# Designing a nanobody against a methyltransferase domain-containing protein

The target is a methyltransferase domain-containing protein from Bacteria candidate phyla.

Target sequence: MIEKNIKKDWSEYYELTKNKPPSKLLIKALSYVKNKGKAVDIGGGGLKDTRYLLAEGFDVAVIDSSELMAKEAEKITSDKLHYFVVSFDRFNFPESTFNIANAQFSLSFNPPATFDDVFRNIKNSLVEGGIFCGQLFGVRDEWKDKPNMIFHTKEQVGKLFSDMEIIYFREEEKDDKTANGTPKHWHVFHIIARRP

Starting nanobody, numbered sequentially like the target: EVQLLESGGGLVQPGGSLRLSCAASGRLSSRTILAWFRQAPGKERELVSEIDIEGVLDYADSVKGRFTISRDNSKNTLYLQMNSLKPEDTAVYYCNAFMRRGADLLDYWGQGTLVTVSS

Backbone model:
Amino acid sequence: MIEKNIKKDWSEYYELTKNKPPSKLLIKALSYVKNKGKAVDIGGGGLKDTRYLLAEGFDVAVIDSSELMAKEAEKITSDKLHYFVVSFDRFNFPESTFNIANAQFSLSFNPPATFDDVFRNIKNSLVEGGIFCGQLFGVRDEWKDKPNMIFHTKEQVGKLFSDMEIIYFREEEKDDKTANGTPKHWHVFHIIARRP
Amino acid sequence: EVQLLESGGGLVQPGGSLRLSCAASGRLSSRTILAWFRQAPGKERELVSEIDIEGVLDYADSVKGRFTISRDNSKNTLYLQMNSLKPEDTAVYYCNAFMRRGADLLDYWGQGTLVTVSS
């Protein structure tokens, strides 16, 4: 069953990554954040980035559709952590609230039908001067034909960020491995952008 | 359109130094992300160093403390000072400039300059 294999991959992914250091793109993005107020971690997974954001002094909202995230979140005793087991399209993103929105390898797993609304809600949830950091998979990624994932051309990425200031952009295309060691051709856009 | 031309490569002994230059035909604004990449034989191209639009510098772990990236806006030129060179630094080095014009995301690449570090 394709669904069972996808669920197994996520469980293995969470175990392999939960003790990893925070994402390098997130560390870089924090250099542009002026106020360590509130953060949203979109697709928080094993919470490596959420733990980093908490340690840096943010109040953190973390969103993931998997109960596995909640199990990890329950191990963290902090009144600054708020976790939500919910799909991105069903989360109520508050307007003009977050100083940083972190979406590491998560947004392209959102179904195409709701992606534009989810992305707009994320952008609108940033304060003036707030920072987005994350990845989008490109159309040459090996997973391009998987259902319920979205892939972008570079032109489409430019349009998605047309109302933001791109601070950092890197297109990466390489043959490497997934977190569980499976060979894969990657096509990835890495972005840091500021809401003006 | 921006054209990028690298220079300053060559043969150098381990422990030596080289300074790479990347001259641009068009103006490199402060809103441009500038980078050096390298590609060793049989390997994929890898990021060596970059300057983002706010002037923040970053380096690959393998070159930290040995390489220094810089730019001279008056000369429209990007530099890479490479000190304490090692044989594993042998590669073709490429200059890259990323800029945005409206919704268009534009990457420009140089043709590359060869650096050989050999005893």

The structures and binding effects described here may be plausible, but all are computed, not measured.

## CDR3 and CDR2

Q: What does R100Q, in the binder's CDR3, do to the starting design?

A: The modelled interface improves, and this variant becomes the baseline. Arginine hydrogen-bonds to the target backbone at G158, F161 and M164. Glutamine trades the G158 bond for one to the backbone of target I166 and still packs against that residue. Its shorter side chain, which can both donate and accept hydrogen bonds, may suit this exposed backbone better.

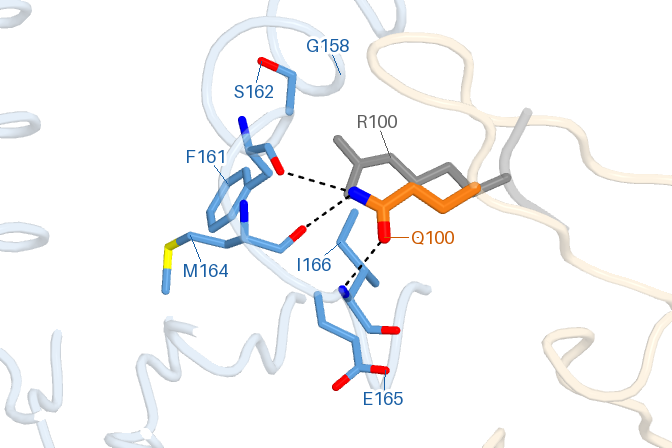
R100Q near target F161, M164 and I166, with the old side chain gray, the new one orange and target residues blue. These views use one predicted model apiece and draw its polar contacts as dashes; the text follows the consensus of the predictions, so the two can differ.

Q: How does the binder fare with E50Y in CDR2 and A103M in CDR3?

A: The pair is predicted to be strongly deleterious and is dropped. In the baseline, binder E50 forms a salt bridge with target K28, and binder A103 rests against target K159. The variant cannot be placed reliably on the target, so lost charge pairing and crowding by methionine are only possible explanations.

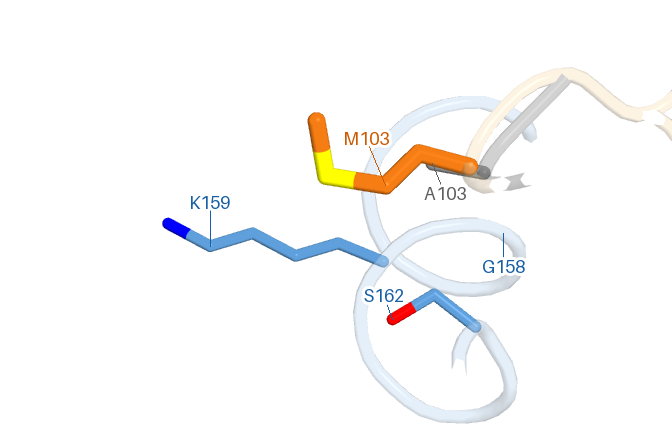
A103M beside target G158, K159 and S162.

Q: What follows from D52G in CDR2 together with F98Y in CDR3?

A: The modelled interface deteriorates, so the baseline stands. Glycine gives up the aspartate's hydrogen bond to target Y32. Tyrosine keeps the phenylalanine's packing against target F169 but not against I166. New contacts elsewhere, including binder V56 against target Y32, apparently do not compensate.

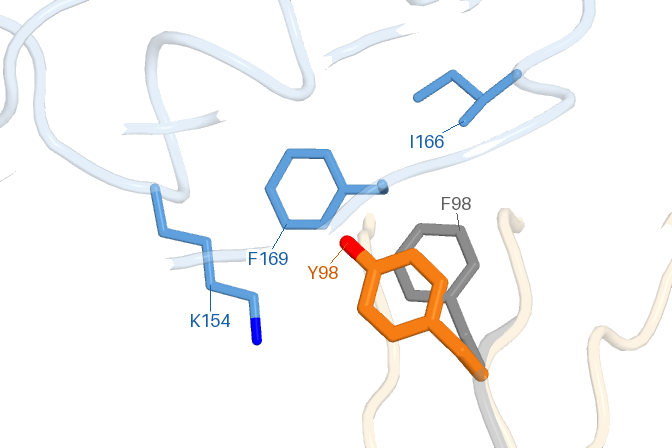
F98Y with target K154, I166 and F169.

Q: What if CDR3 takes both A103F and L105K?

A: A large deterioration of the modelled interface rules this variant out. Binder L105 normally nestles among target K154, V157, G158, I166 and F169, while binder A103 meets target K159. The variant has no dependable bound arrangement. A lysine charge probably suits this largely nonpolar patch poorly, though the bulky phenylalanine could also be responsible.

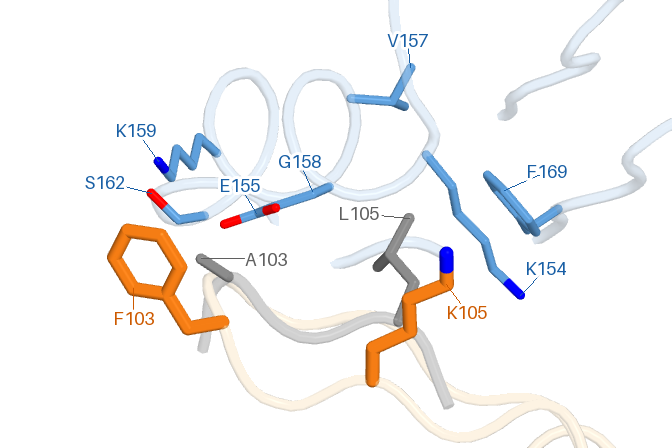
L105K and A103F in an overlay with target K154, V157, K159 and F169.

Q: How does F98Y behave alongside another CDR3 mutation, A103G?

A: This combination is predicted to be highly deleterious and is not kept. Tyrosine again loses target I166, while glycine only grazes the area around target K159, where alanine packs. Removing the methyl group may cost both contact and loop rigidity, but A103G is not tested alone.

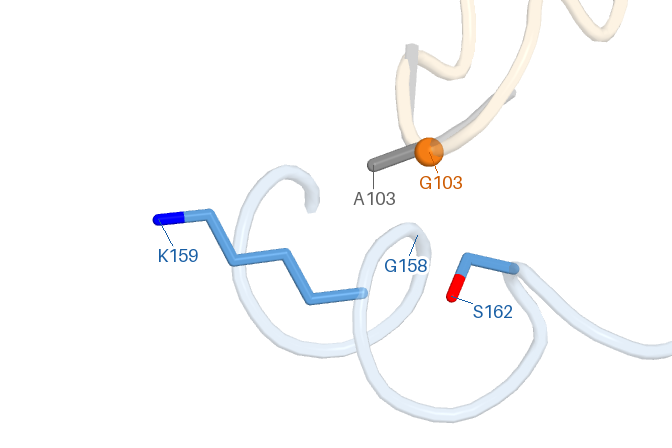
A103G next to target G158, K159 and S162.

Q: What comes of D52P in CDR2 plus L105I in CDR3?

A: The modelled interface deteriorates, and both mutations are set aside. Proline cannot reproduce the hydrogen bond to target Y32, and neighbouring binder I53 loses its packing against target E165 and I167. Isoleucine, which branches closer to the backbone than leucine, retains target K154, G158 and F169 but misses V157 and I166. Shape may matter here as well as hydrophobicity.

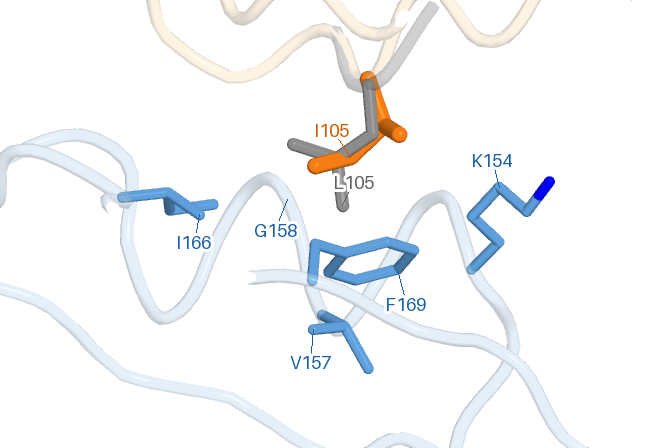
L105I among target K154, V157, G158, I166 and F169.

## The loops around target residues 165 to 169

Q: What is the effect of R31N in CDR1 with E54Y in CDR2?

A: It is predicted to be neutral, so the baseline stays. Asparagine gives up the arginine's salt bridge to target E165. Tyrosine replaces the glutamate's salt bridge to target R194 with hydrogen bonds to target E165 and R194, and lies against Y32 and I167. Gains and losses may cancel, or each may be small.

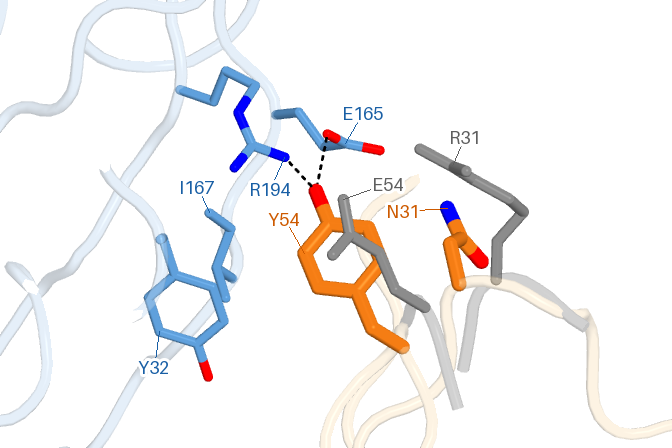
E54Y and R31N with target Y32, E165, I167 and R194.

Q: How do F98M and D107G, both in CDR3, affect the design?

A: Together they are predicted to be deleterious, and neither is retained. Methionine, like tyrosine before it, touches target F169 but not I166. Glycine removes the aspartate's faint contact with target K154. The recurring loss of I166 suggests that phenylalanine fits best, although extra loop flexibility could contribute.

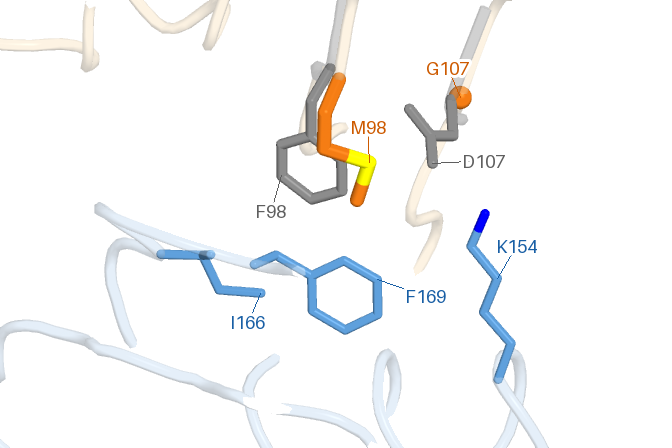
F98M and D107G near target K154, I166 and F169.

Q: What happens when CDR3 carries Q100A and L105N?

A: The modelled interface deteriorates sharply, and the variant is discarded. No trustworthy placement emerges, so only the old contacts offer clues. Alanine lacks the amide that bonds to the target backbone, and asparagine puts a polar group where leucine packs against target V157, I166 and F169. Two anchors are plausibly lost at once.

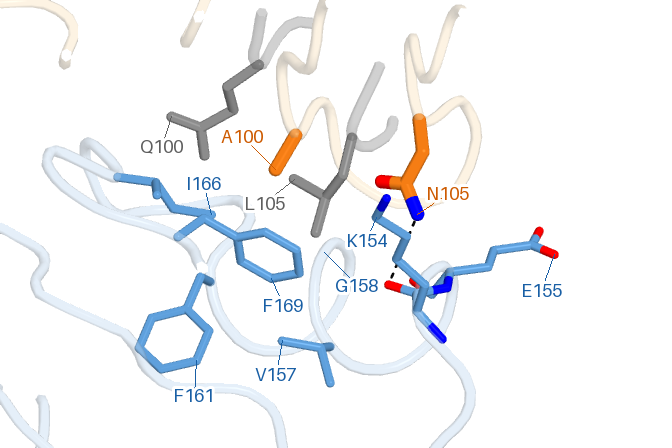
L105N and Q100A with target V157, F161, I166 and F169.

## CDR2 beside target K28, Y32 and I167

Q: What does the CDR2 mutation E54T do on its own?

A: The modelled interface is essentially unchanged, and the baseline remains. Threonine only brushes target Y32 and R194. The glutamate's salt bridge to R194 disappears, as does the one between binder R31 and target E165, which suggests that neither is essential.

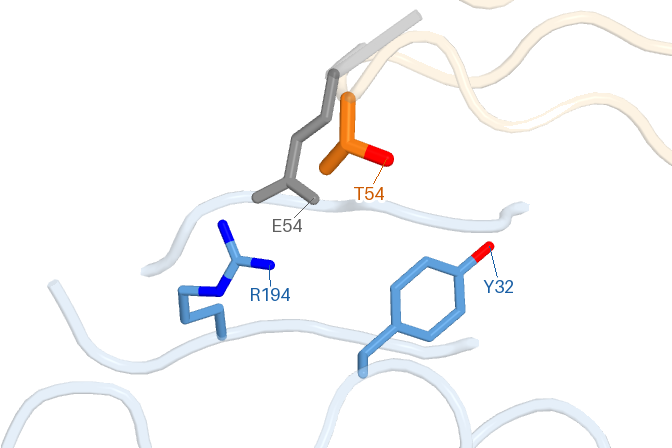
E54T beside target Y32 and R194.

Q: And if both CDR2 aspartates change, through D52G and D58R?

A: The result is predicted to be severely deleterious, so the aspartates stay. Binder D52's hydrogen bond to target Y32 goes, although the new arginine makes its own. Target K28 loses its salt bridges to both binder D58 and E50. Reversing a charge beside this lysine may explain why the setback is larger than with the earlier D52G variant.

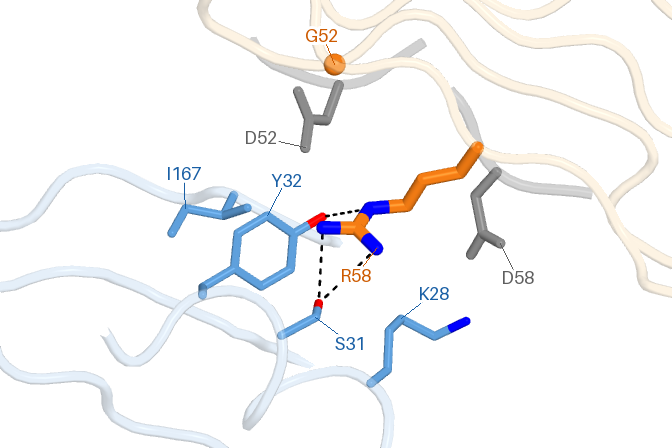
D58R and D52G with target K28, Y32 and I167.

Q: Where do I53M and D58T, also in CDR2, leave the design?

A: The modelled interface deteriorates, and the pair is left behind. Methionine packs against target I166 and I167, whereas isoleucine meets E165 and I167. Threonine offers target K28 a hydrogen bond in place of a salt bridge. Either the shifted packing or the missing charge could account for the result.

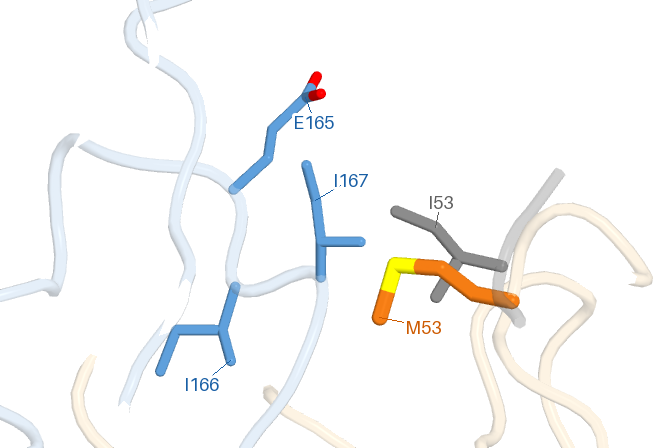
I53M alongside target E165, I166 and I167.

Q: What about V56G in CDR2 combined with D104L in CDR3?

A: This variant is predicted to be beneficial and becomes the baseline. Direct contacts explain little: neither original residue engages the target steadily, nor does the leucine, and glycine merely skims target K28 and Y32. Elsewhere, binder I33 gains packing against target F169, and binder E50 swaps its salt bridge to target K28 for a hydrogen bond to Y168. The loops may settle differently, but neither mutation can be credited alone.

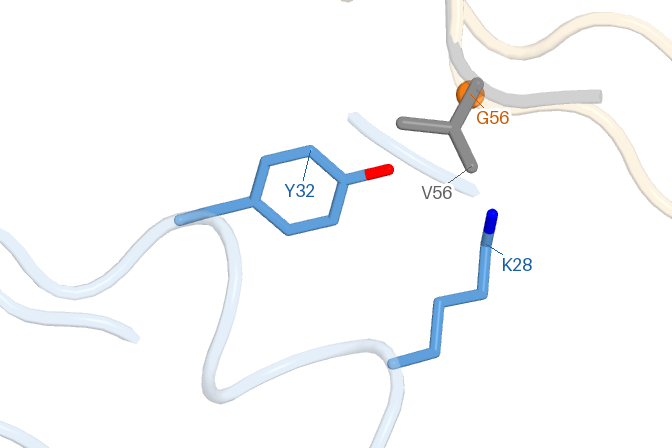
V56G in an overlay with target K28 and Y32.

Q: How does the design respond to E54R and L57I in CDR2?

A: The modelled interface improves, and both mutations join the baseline. Binder E54 pairs with target R194 while sitting near the like-charged target E165. Arginine reverses this, pairing with E165 and sitting near R194, and preserves packing against target Y32 and I167. Binder position 57 makes no stable contact before or after, so the new salt bridge is the likelier cause, though it is not isolated.

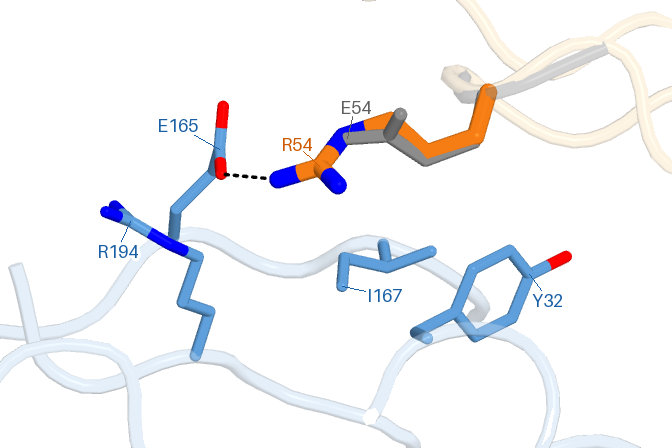
E54R among target Y32, E165, I167 and R194.

Q: What results from the CDR2 mutations I53E and D58A?

A: They are predicted to be very deleterious and are not adopted. Binder I53 packs against target E165 and I167 and shares a backbone hydrogen bond with I167. Glutamate gains a salt bridge to target R194 but loses that backbone bond and the E165 packing, while alanine abandons the salt bridge to target K28. The new charge pair seems a poor exchange for these contacts.

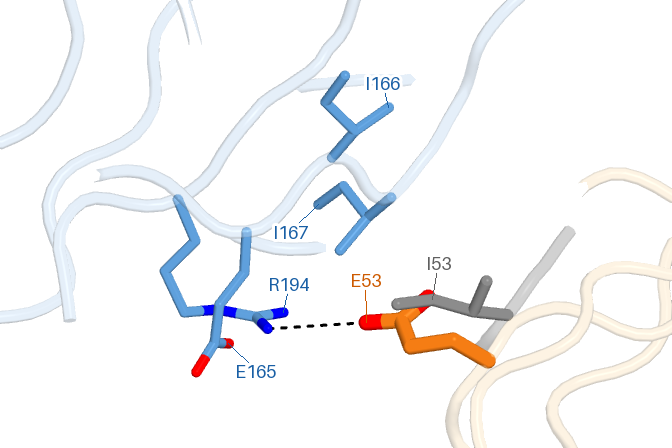
I53E with target E165, I167 and R194.

## The surface facing target Y168 and R170

Q: What do A35R in CDR1 and E50Y in CDR2 bring?

A: The modelled interface deteriorates, leaving the baseline in place. Binder A35 scarcely reaches target R170, while binder E50 now forms a salt bridge with it and a hydrogen bond with target Y168. Both new side chains bond to the target backbone, but those glutamate interactions vanish, along with binder F37's packing against R170. Losing hold of that arginine may outweigh the gains.

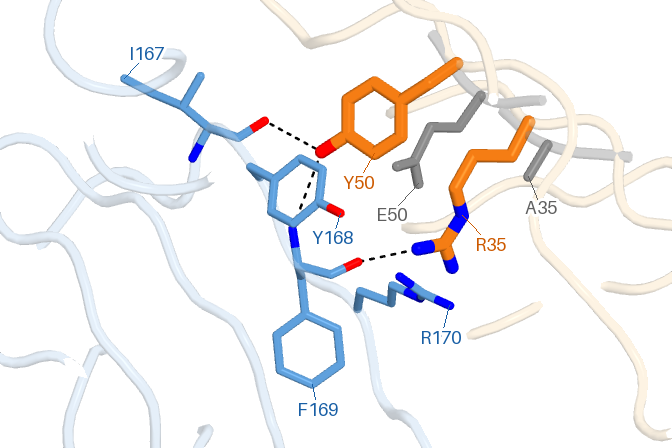
E50Y and A35R near target I167, Y168, F169 and R170.

Q: What if the same positions take A35P and E50D?

A: This pair is predicted to be deleterious too, and is dropped. Aspartate keeps the contacts with target Y168 but appears too short to pair with target R170, which again loses binder F37. Proline has no lasting target contact and might also distort the binder's strand.

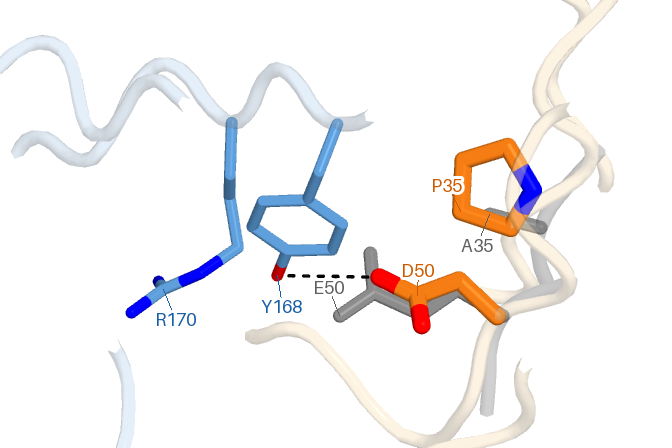
E50D and A35P beside target Y168 and R170.

## The whole interface

The best design carries E54R, V56G, L57I, R100Q and D104L. Its interface is confidently modelled and greatly improved over the start.

Final sequence: EVQLLESGGGLVQPGGSLRLSCAASGRLSSRTILAWFRQAPGKERELVSEIDIRGGIDYADSVKGRFTISRDNSKNTLYLQMNSLKPEDTAVYYCNAFMQRGALLLDYWGQGTLVTVSS

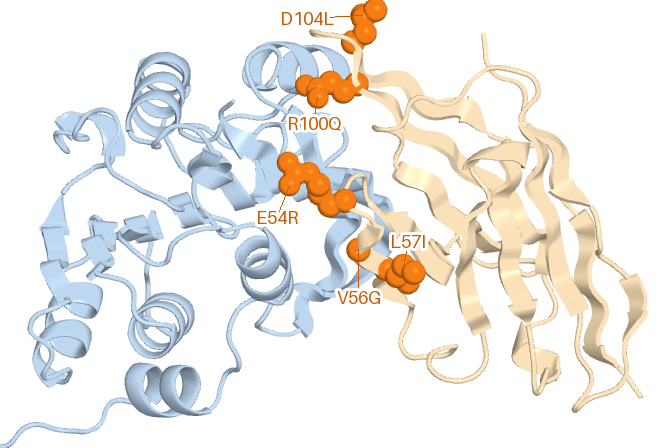
The final complex, with the target pale blue, the binder pale orange and side chains that differ from the start as orange spheres.

In CDR3, the predictions favor glutamine at binder position 100, bonding to the target backbone at F161, M164 and I166. The other preferences rest mainly on paired mutations and are less certain: phenylalanine at 98 and leucine at 105 for the nonpolar patch around target F169, and alanine at 103 against target K159.

In CDR2, they favor glutamate at 50 to reach target Y168 and R170, aspartates at 52 and 58 around target K28 and Y32, and isoleucine at 53 against target I167. Binder position 54 is more tolerant, with arginine facing target E165 in the best design, which also has glycine at 56.

The predictions argue against polar residues at binder positions 53 and 105, removing the acids at 52 and 58, shortening or replacing the glutamate at 50, and making position 103 either bulkier or smaller.